# Reading a minibinder interface, one round at a time

The surface this binder covers combines a patch of leucines and valine with acidic side chains and lysine-bearing loops, spread over helices, strands and the turns between them. It belongs to a polymerase beta nucleotidyltransferase domain-containing protein from unclassified Chloroflexota.

Target sequence: MRDALPKLSRRRRAALRARYGLASATLFGSAARGQLGPASDIDVAVRFSGPPKLRDLLDLERELEDAFDRDVDIVLQDSVKPRLRREIERSGVPLLP

Starting binder, 86 residues: MSLLEKIKKKFEKNKIRLSDENAKIFVKALKKVAKQLVDEDDLEKYSDALIDVFVEEFKEDGDDDNINLDHLLDRAEKIIEKVAKQ

Modelled complex:
Amino acid sequence: MRDALPKLSRRRRAALRARYGLASATLFGSAARGQLGPASDIDVAVRFSGPPKLRDLLDLERELEDAFDRDVDIVLQDSVKPRLRREIERSGVPLLP
Amino acid sequence: MSLLEKIKKKFEKNKIRLSDENAKIFVKALKKVAKQLVDEDDLEKYSDALIDVFVEEFKEDGDDDNINLDHLLDRAEKIIEKVAKQ
Repeated sequence: MRDALPKLSRRRRAALRARYGLASATLFGSAARGQLGPASDIDVAVRFSGPPKLRDLLDLERELEDAFDRDVDIVLQDSVKPRLRREIERSGVPLLP
Repeated sequence: MSLLEKIKKKFEKNKIRLSDENAKIFVKALKKVAKQLVDEDDLEKYSDALIDVFVEEFKEDGDDDNINLDHLLDRAEKIIEKVAKQ
């Protein structure tokens, strides 16, 4: 059995919302299925409340990598291919409940 | 040629000096844009055209902190379609 799903503390969730205007963050891929291997990236789909800047996406990714002590790969939920968007919506695990 | 070297060369050709840090930022950004739009096996096919999009966005906004991500992705998708028809 794999380890528990990646989670963020209440304090970290509040900070991310405030700093980035982060509307949602959703775990998908192997991490969401509880199948995170030793070298696997954590896949996260995000939405921002306002129009995002490129720097915001990259800075958020770095903060999540620090929080999880593992590589994180962020995508924009509304800009991914339709098949992936539907997977995230149907099967994703929220990081900001 | 590495993606980092391609990015630096293309920006230099357009008279834009990127710091090593900013060039690495664009490498990461380009890979992230590509992952959303193309299969990873096709990155090399589209990399040159995608770098041109980043150069255009940088020219329009005047610094990398202001590049609008939605606008960047829209342009990237269009150039991928154009290259795919060739």

The structures here are computed, not measured, so every effect on binding is a prediction. In each round, a script makes substitutions in the binder, and the variant is compared with the current lead, the best design up to that point.

## The leucine patch and its edges

What happens when Ala29Val and Leu69Glu are made together? Ala29, in the binder's second helix, rests on the target's Leu54. Leu69, in the fourth helix, nestles among the target's Pro52, Leu54, Leu57 and Leu76 and makes a backbone hydrogen bond with Pro52. The variant is far less likely to bind, by the model, and has no reliable pose. Burying a charge among leucines is a plausible cause, though the bulkier valine may contribute.

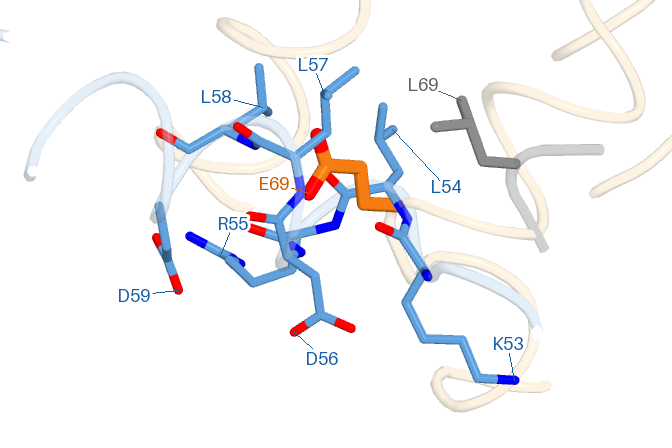
Leu69Glu laid onto the earlier design's pose near target Leu54, Leu57 and Leu58, with the old side chain gray, the new one orange and target residues blue. Dashes in these pictures mark polar contacts in a single prediction; the text goes by what most predictions agree on, which may be fewer bonds.

How does the second helix respond to Lys28Glu with Lys35Leu? Lys28 lies against the target's Leu58 and Glu61 and forms salt bridges with its Glu61 and Glu65, while Lys35 pairs with its Asp43 and Asp73. The predicted effect is negative, and the model cannot place the binder with confidence. Both positive charges facing these acids are gone, and one is reversed, which probably explains the loss.

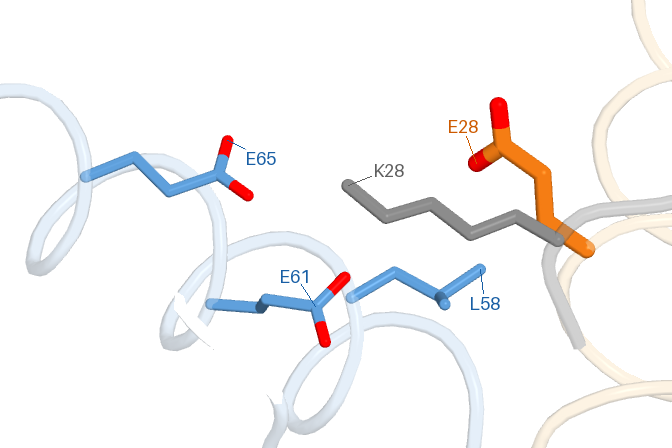
Lys28Glu beside target Leu58, Glu61 and Glu65.

What does Asn68Ser do in the loop before the fourth helix, where asparagine only grazes the target's Pro51 and Pro52? It is predicted to be neutral. Serine brushes the target's Pro52 and Lys53 just as lightly, suggesting that little depends on this side chain.

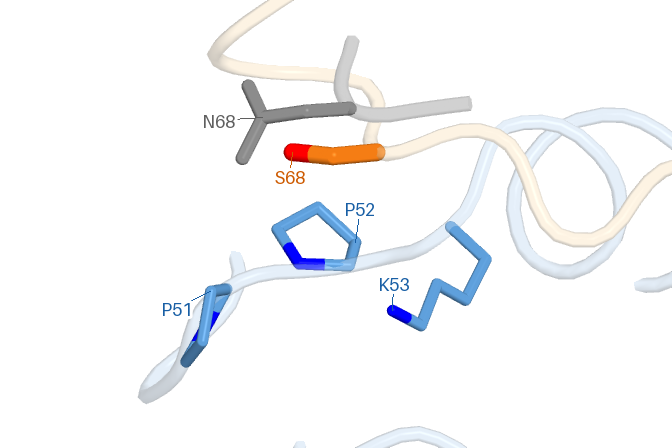
Asn68Ser near target Pro51, Pro52 and Lys53.

What about Asp70Asn and Glu77Arg, both in the fourth helix? Asp70 has slight contact with the target's Pro52, and Glu77 has no lasting partner on the target. The modelled interaction gets stronger, and this variant becomes the current lead. Asn70 settles against Pro52, and Arg77 donates a hydrogen bond to the backbone of the target's Ser79. Either contact could help, as could shedding negative charge.

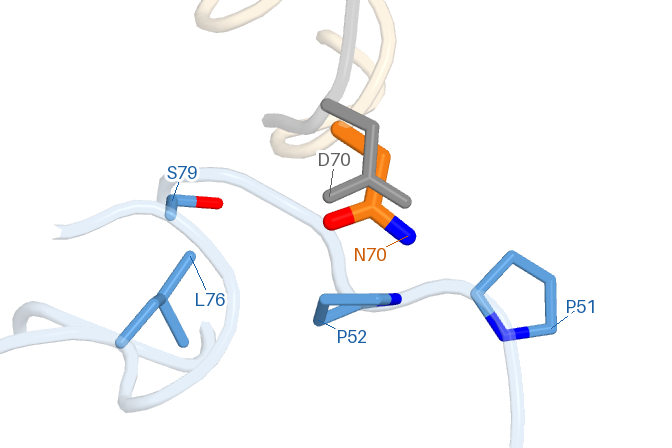
Asp70Asn with target Pro51, Pro52, Leu76 and Ser79.

How does Leu69Met fare, given that the leucine now touches the target's Pro52, Lys53, Leu54, Leu57 and Leu76? It is predicted to be harmless but brings no gain, so it is not kept. Methionine, also nonpolar and similar in size, preserves those contacts and the backbone hydrogen bond. Elsewhere, binder Lys35 picks up a salt bridge with target Asp43, while binder Leu72 leaves target Leu54.

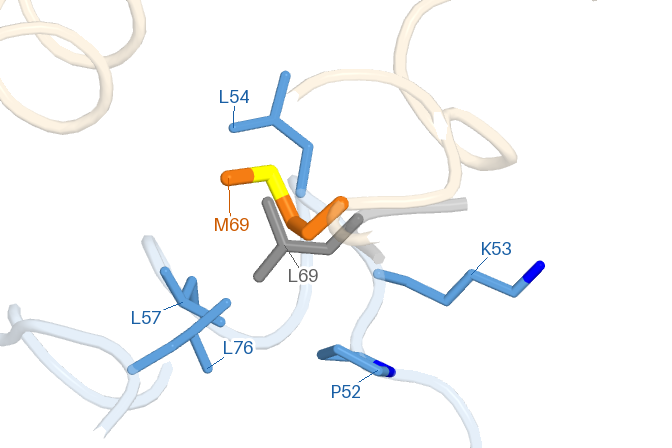
Leu69Met among target Pro52, Lys53, Leu54, Leu57 and Leu76.

## The loops and the second helix

Asp39, in the loop after the second helix, forms a salt bridge with the target's Lys81. What follows from Asp39Met? The modelled interaction stays about the same. Methionine finds no steady partner, and binder Leu73 loses contact with target Leu76. The salt bridge seems dispensable, perhaps because water competes for charges in an exposed loop.

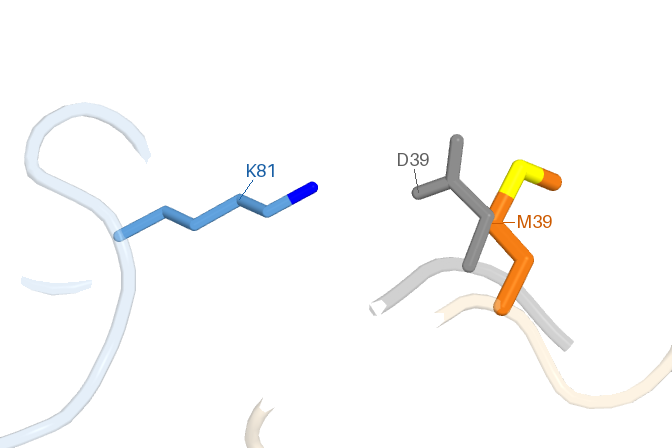
Asp39Met near target Lys81.

What is the effect of pairing Gln36Glu with Asp65Tyr? Gln36, in the second helix, lies on the target's Val75 and hydrogen bonds to the backbone of its Leu76. The loop residue Asp65 pairs with the target's Arg55. The combination is predicted to be deleterious. Glu36 keeps the glutamine's contacts, and Tyr65 leans on Arg55 with a backbone hydrogen bond between them. However, binder Leu69 and Leu72 lose target Leu54, and binder Leu73 loses target Leu76. That looser packing may be the cost, and either substitution could cause it.

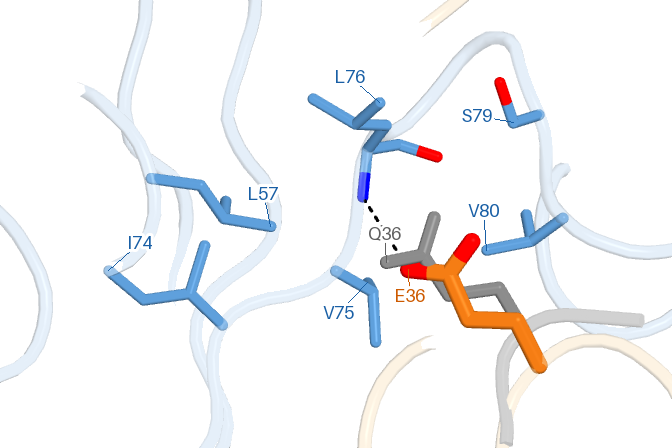
Gln36Glu beside target Ile74, Val75, Leu76 and Val80.

Where do Ile25Asp and Arg77Ala leave the design? Ile25, in the second helix, skims the target's Leu58, and Arg77 bonds to the backbone of its Ser79. Together they are predicted to be neutral, and the current lead stands. Asp25 forms salt bridges with the target's Arg55 and Arg62 and rests on Leu58, binder Phe26 meets target Leu54, and Ala77 makes no steady contact. Gains and losses may cancel, or neither may matter much.

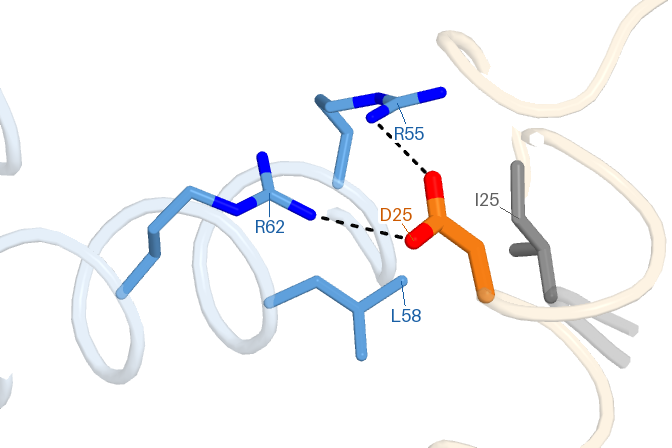
Ile25Asp with target Arg55, Leu58 and Arg62.

Does it matter if Asp65Glu lengthens the binder's acid that pairs with the target's Arg55? By the model, the variant is about as likely to bind. Glutamate only brushes the target's Lys53 and Arg55, so the salt bridge is lost at little apparent cost.

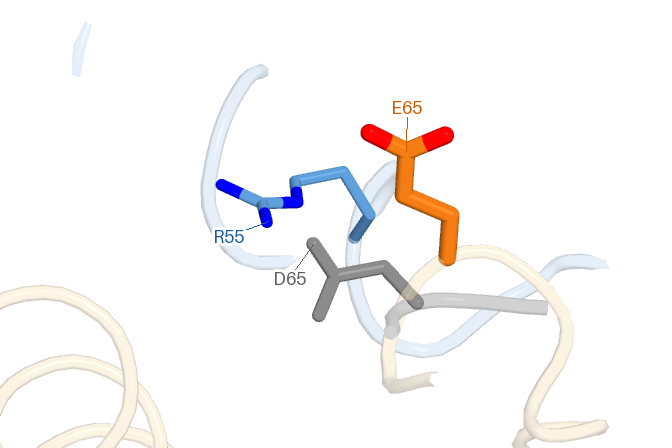
Asp65Glu near target Arg55.

## The packing around target Leu54 and Leu76

What do Leu69Phe and Leu73Lys do to the fourth helix? Leu69 sits in the patch around the target's Leu54 and Leu57, and both binder leucines touch its Leu76. The predicted effect is strongly negative, and no trustworthy pose emerges. A rigid ring may not fit where leucine and methionine do, or lysine may disrupt the neighbouring nonpolar packing. This round cannot separate the two.

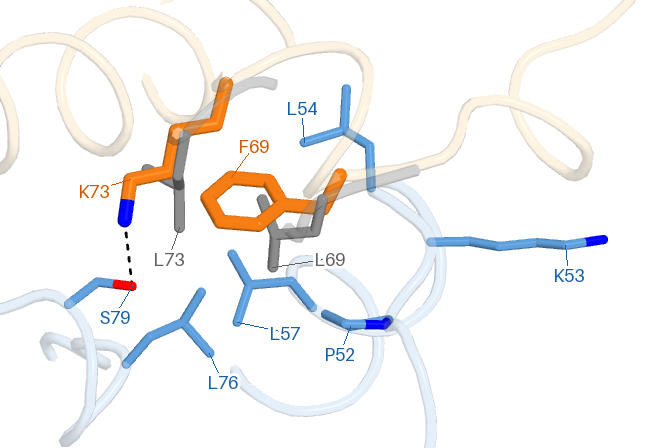
Leu69Phe and Leu73Lys with target Pro52, Leu54, Leu57, Leu76 and Ser79.

What happens with Gln36Met alone, replacing the amide that lies on the target's Val75 and bonds to the backbone of its Leu76? The modelled interaction gets much stronger, and the variant takes over as the current lead. Met36 spreads across the target's Val75, Leu76 and Val80 and makes a backbone hydrogen bond with its Lys81. Binder Val38 also bonds to Lys81 through backbone, and binder Lys35 gains target Asp43 and Val75, although binder Leu72 and Leu73 lose their packing. A flexible nonpolar chain probably suits this greasy surface better than an amide or an acid.

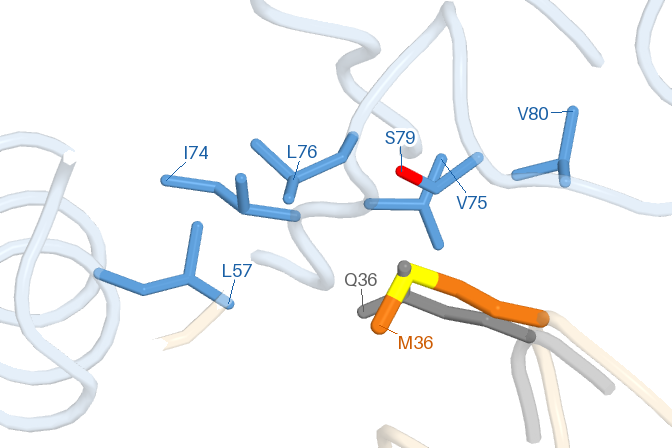
Gln36Met beside target Val75, Leu76 and Val80.

The binder's loop residue Asn66 hydrogen bonds to the target's Lys53. How does Asn66Gln compare? The predicted effect is negligible. The longer amide merely grazes Lys53, while binder Lys28 gains contact with target Leu58. The hydrogen bond seems to be worth little.

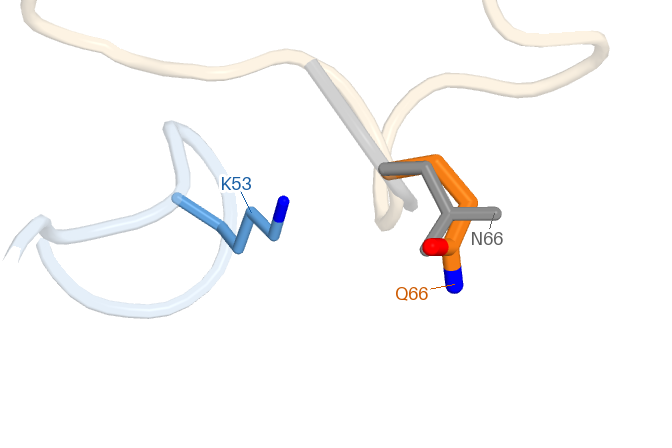
Asn66Gln near target Lys53.

And Asp65Thr, which takes the charge from a binder residue paired with the target's Arg55? This is predicted to be harmless, with no benefit either. Threonine simply rests against the arginine. As with glutamate, the design appears to manage without this salt bridge.

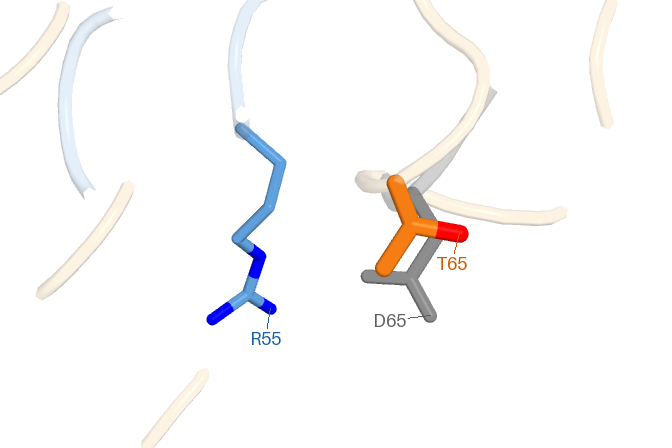
Asp65Thr beside target Arg55.

What comes of combining Asp64Trp with Leu73Lys? The loop residue Asp64 also pairs with the target's Arg55, and Leu73 now only skims its Leu76 and Ser79. The pair is predicted to be very harmful. Trp64 lies on the target's Arg55 and Leu58, Lys73 hydrogen bonds to Ser79, and binder Leu72 regains target Leu54. Yet binder Lys35 loses target Asp43 and Val75, and Met36 loses target Val80. The new contacts may come at the expense of the second helix's fit. Leu73Lys has now featured in two large predicted losses, though never alone.

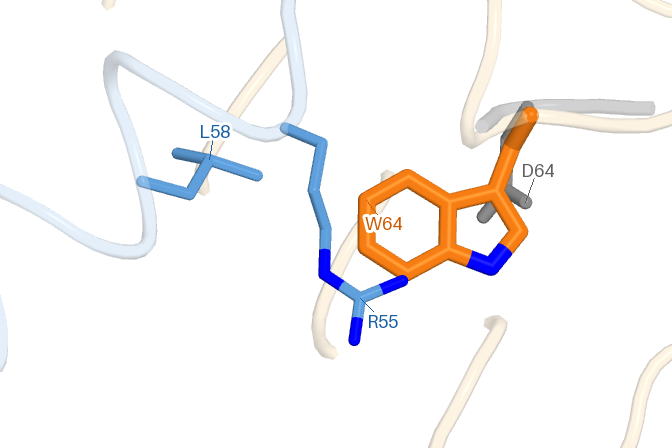
Asp64Trp with target Arg55 and Leu58.

How do Ile25Thr and Leu69Met work together? Ile25 lightly touches the target's Arg55 and Leu58, while Leu69 lies among its Pro52, Leu54, Leu57 and Leu76. The pair is predicted to be beneficial and is carried forward in the current lead. Thr25 only grazes Leu58, Met69 adds target Lys53 to the leucine's contacts, and binder Lys32 slips off target Leu57. These small shifts do not clearly explain the gain. Leu69Met was neutral in an earlier design, so the threonine, the combination or the changed background could be responsible.

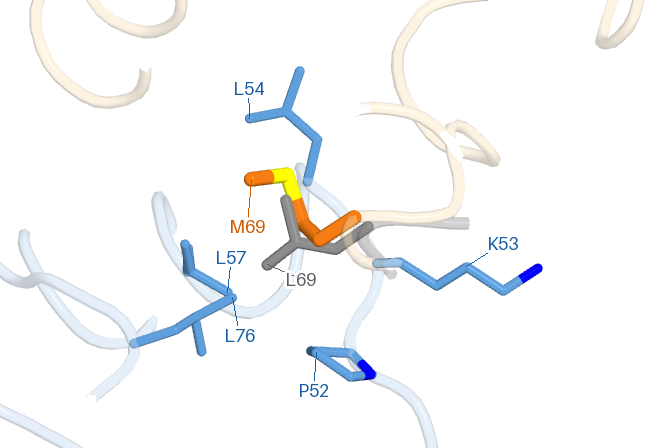
Leu69Met against target Pro52, Lys53, Leu54, Leu57 and Leu76.

## The strand residues and neighbouring loops

What results from Lys35Glu with Asn66His? Lys35 forms salt bridges with the target's Asp43 and Asp73 and lies along its Val75, whereas Asn66 now barely reaches its Lys53. This variant is less likely to bind, by the model. Glu35 still touches Val75 but puts negative charge beside both aspartates, and His66 stays marginal. Binder Met69 loses target Leu57, while binder Lys32 regains it and Asn70 meets target Pro52. Charge repulsion is the likeliest explanation, though it is not tested alone.

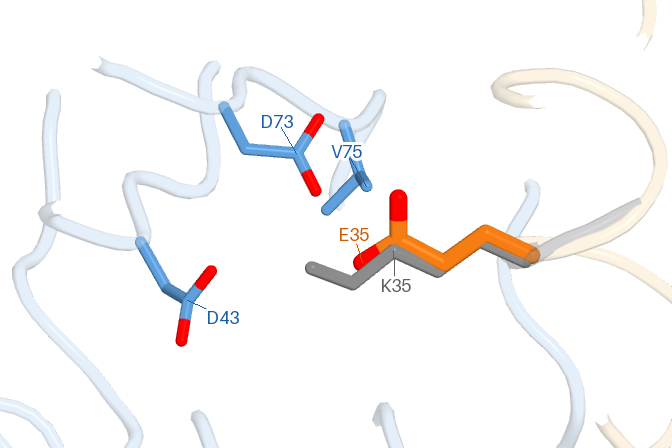
Lys35Glu facing target Asp43, Asp73 and Val75.

How does the interface take Val38Gln and Leu73Glu? Val38, in a loop, has a backbone hydrogen bond to the target's Lys81, and Leu73 brushes its Leu76 and Ser79. The modelled interaction gets much weaker. Gln38 hardly touches Lys81, and Glu73 bonds to Ser79 while binder Arg77 loses its own bond there. Binder Lys32 and Asn70 gain the same packing as in the previous round. Position 73 may dislike charge of either sign, perhaps because leucine supports the binder's fold, but the lost bond at position 38 could also matter.

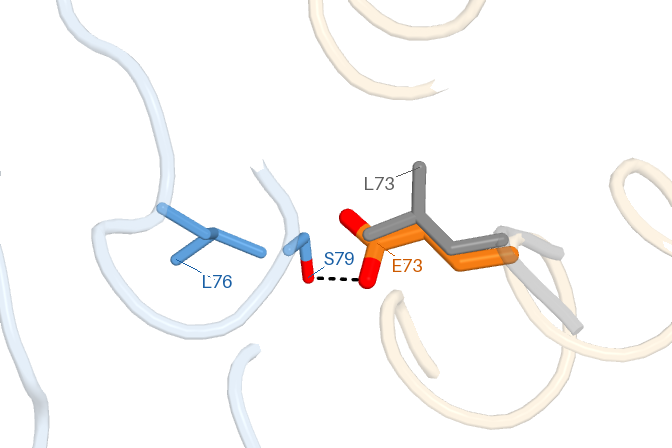
Leu73Glu near target Leu76 and Ser79.

What does Asn68Asp change, at a loop position that skims the target's Pro51, Pro52 and Lys53? The substitution is predicted to be neutral. Aspartate keeps the same faint contacts, with no salt bridge to Lys53, and binder Asn70 settles on Pro52. Like serine, it suggests a tolerant position.

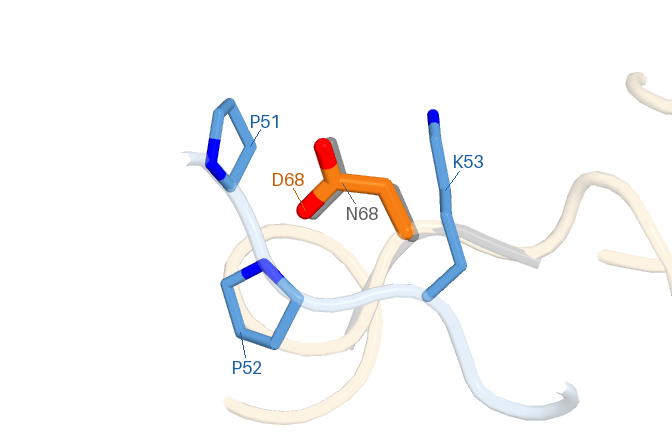
Asn68Asp near target Pro51, Pro52 and Lys53.

What if Lys35Gly removes the side chain that meets the target's Asp43, Asp73 and Val75? The predicted effect is negative. Glycine has only a faint contact with the target's Lys81. Binder Asp39 gains a salt bridge with target Arg83 and Asn70 touches target Pro52, but these apparently do not compensate. This lone substitution supports a role for the lysine, although glycine may also destabilize the helix.

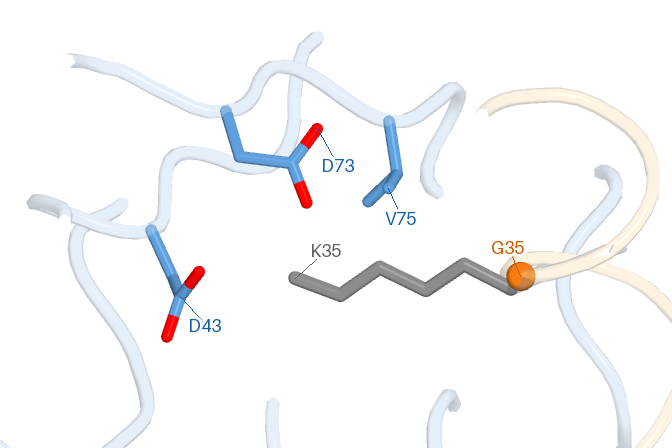
Lys35Gly with target Asp43, Asp73 and Val75.

## What this target wants from a binder

The best design overall carries Ile25Thr, Gln36Met, Leu69Met, Asp70Asn and Glu77Arg. By the model, it is far more likely to bind than the starting design, and its interface is predicted with confidence.

Final binder: MSLLEKIKKKFEKNKIRLSDENAKTFVKALKKVAKMLVDEDDLEKYSDALIDVFVEEFKEDGDDDNINMNHLLDRARKIIEKVAKQ

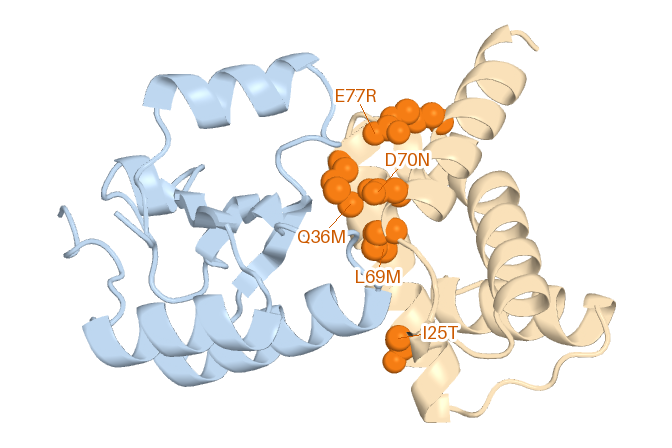
The final complex, with the target pale blue, the binder pale orange and the side chains that differ from the start as orange spheres.

The predictions favor flexible nonpolar side chains at two binder positions. Methionine at 36, covering the target's Val75, Leu76 and Val80, gives the clearest single gain. Leucine or methionine at 69 fills the patch around the target's Pro52, Leu54, Leu57 and Leu76, with binder Ala29 and Ile67 also on Leu54. Backbone hydrogen bonds to the target's Pro52, Leu54 and Lys81 accompany this packing.

They also favor positive charge along the second helix, where binder Lys28, Lys32 and Lys35 face the target's Glu61, Asp73 and Asp43. The evidence is most direct for Lys35, and Lys32 is never varied. Asn70 with Arg77 is favored as a pair, while loop positions 39, 65, 66 and 68 tolerate the single substitutions tried.

The predictions argue against glycine at 35 and, from paired substitutions only, against acids at 28, 35 or 36, glutamate or phenylalanine at 69, and charge at 73. New contacts at the edge are not enough in these models, and deserve caution when they come with looser packing around binder positions 35, 36 and 69.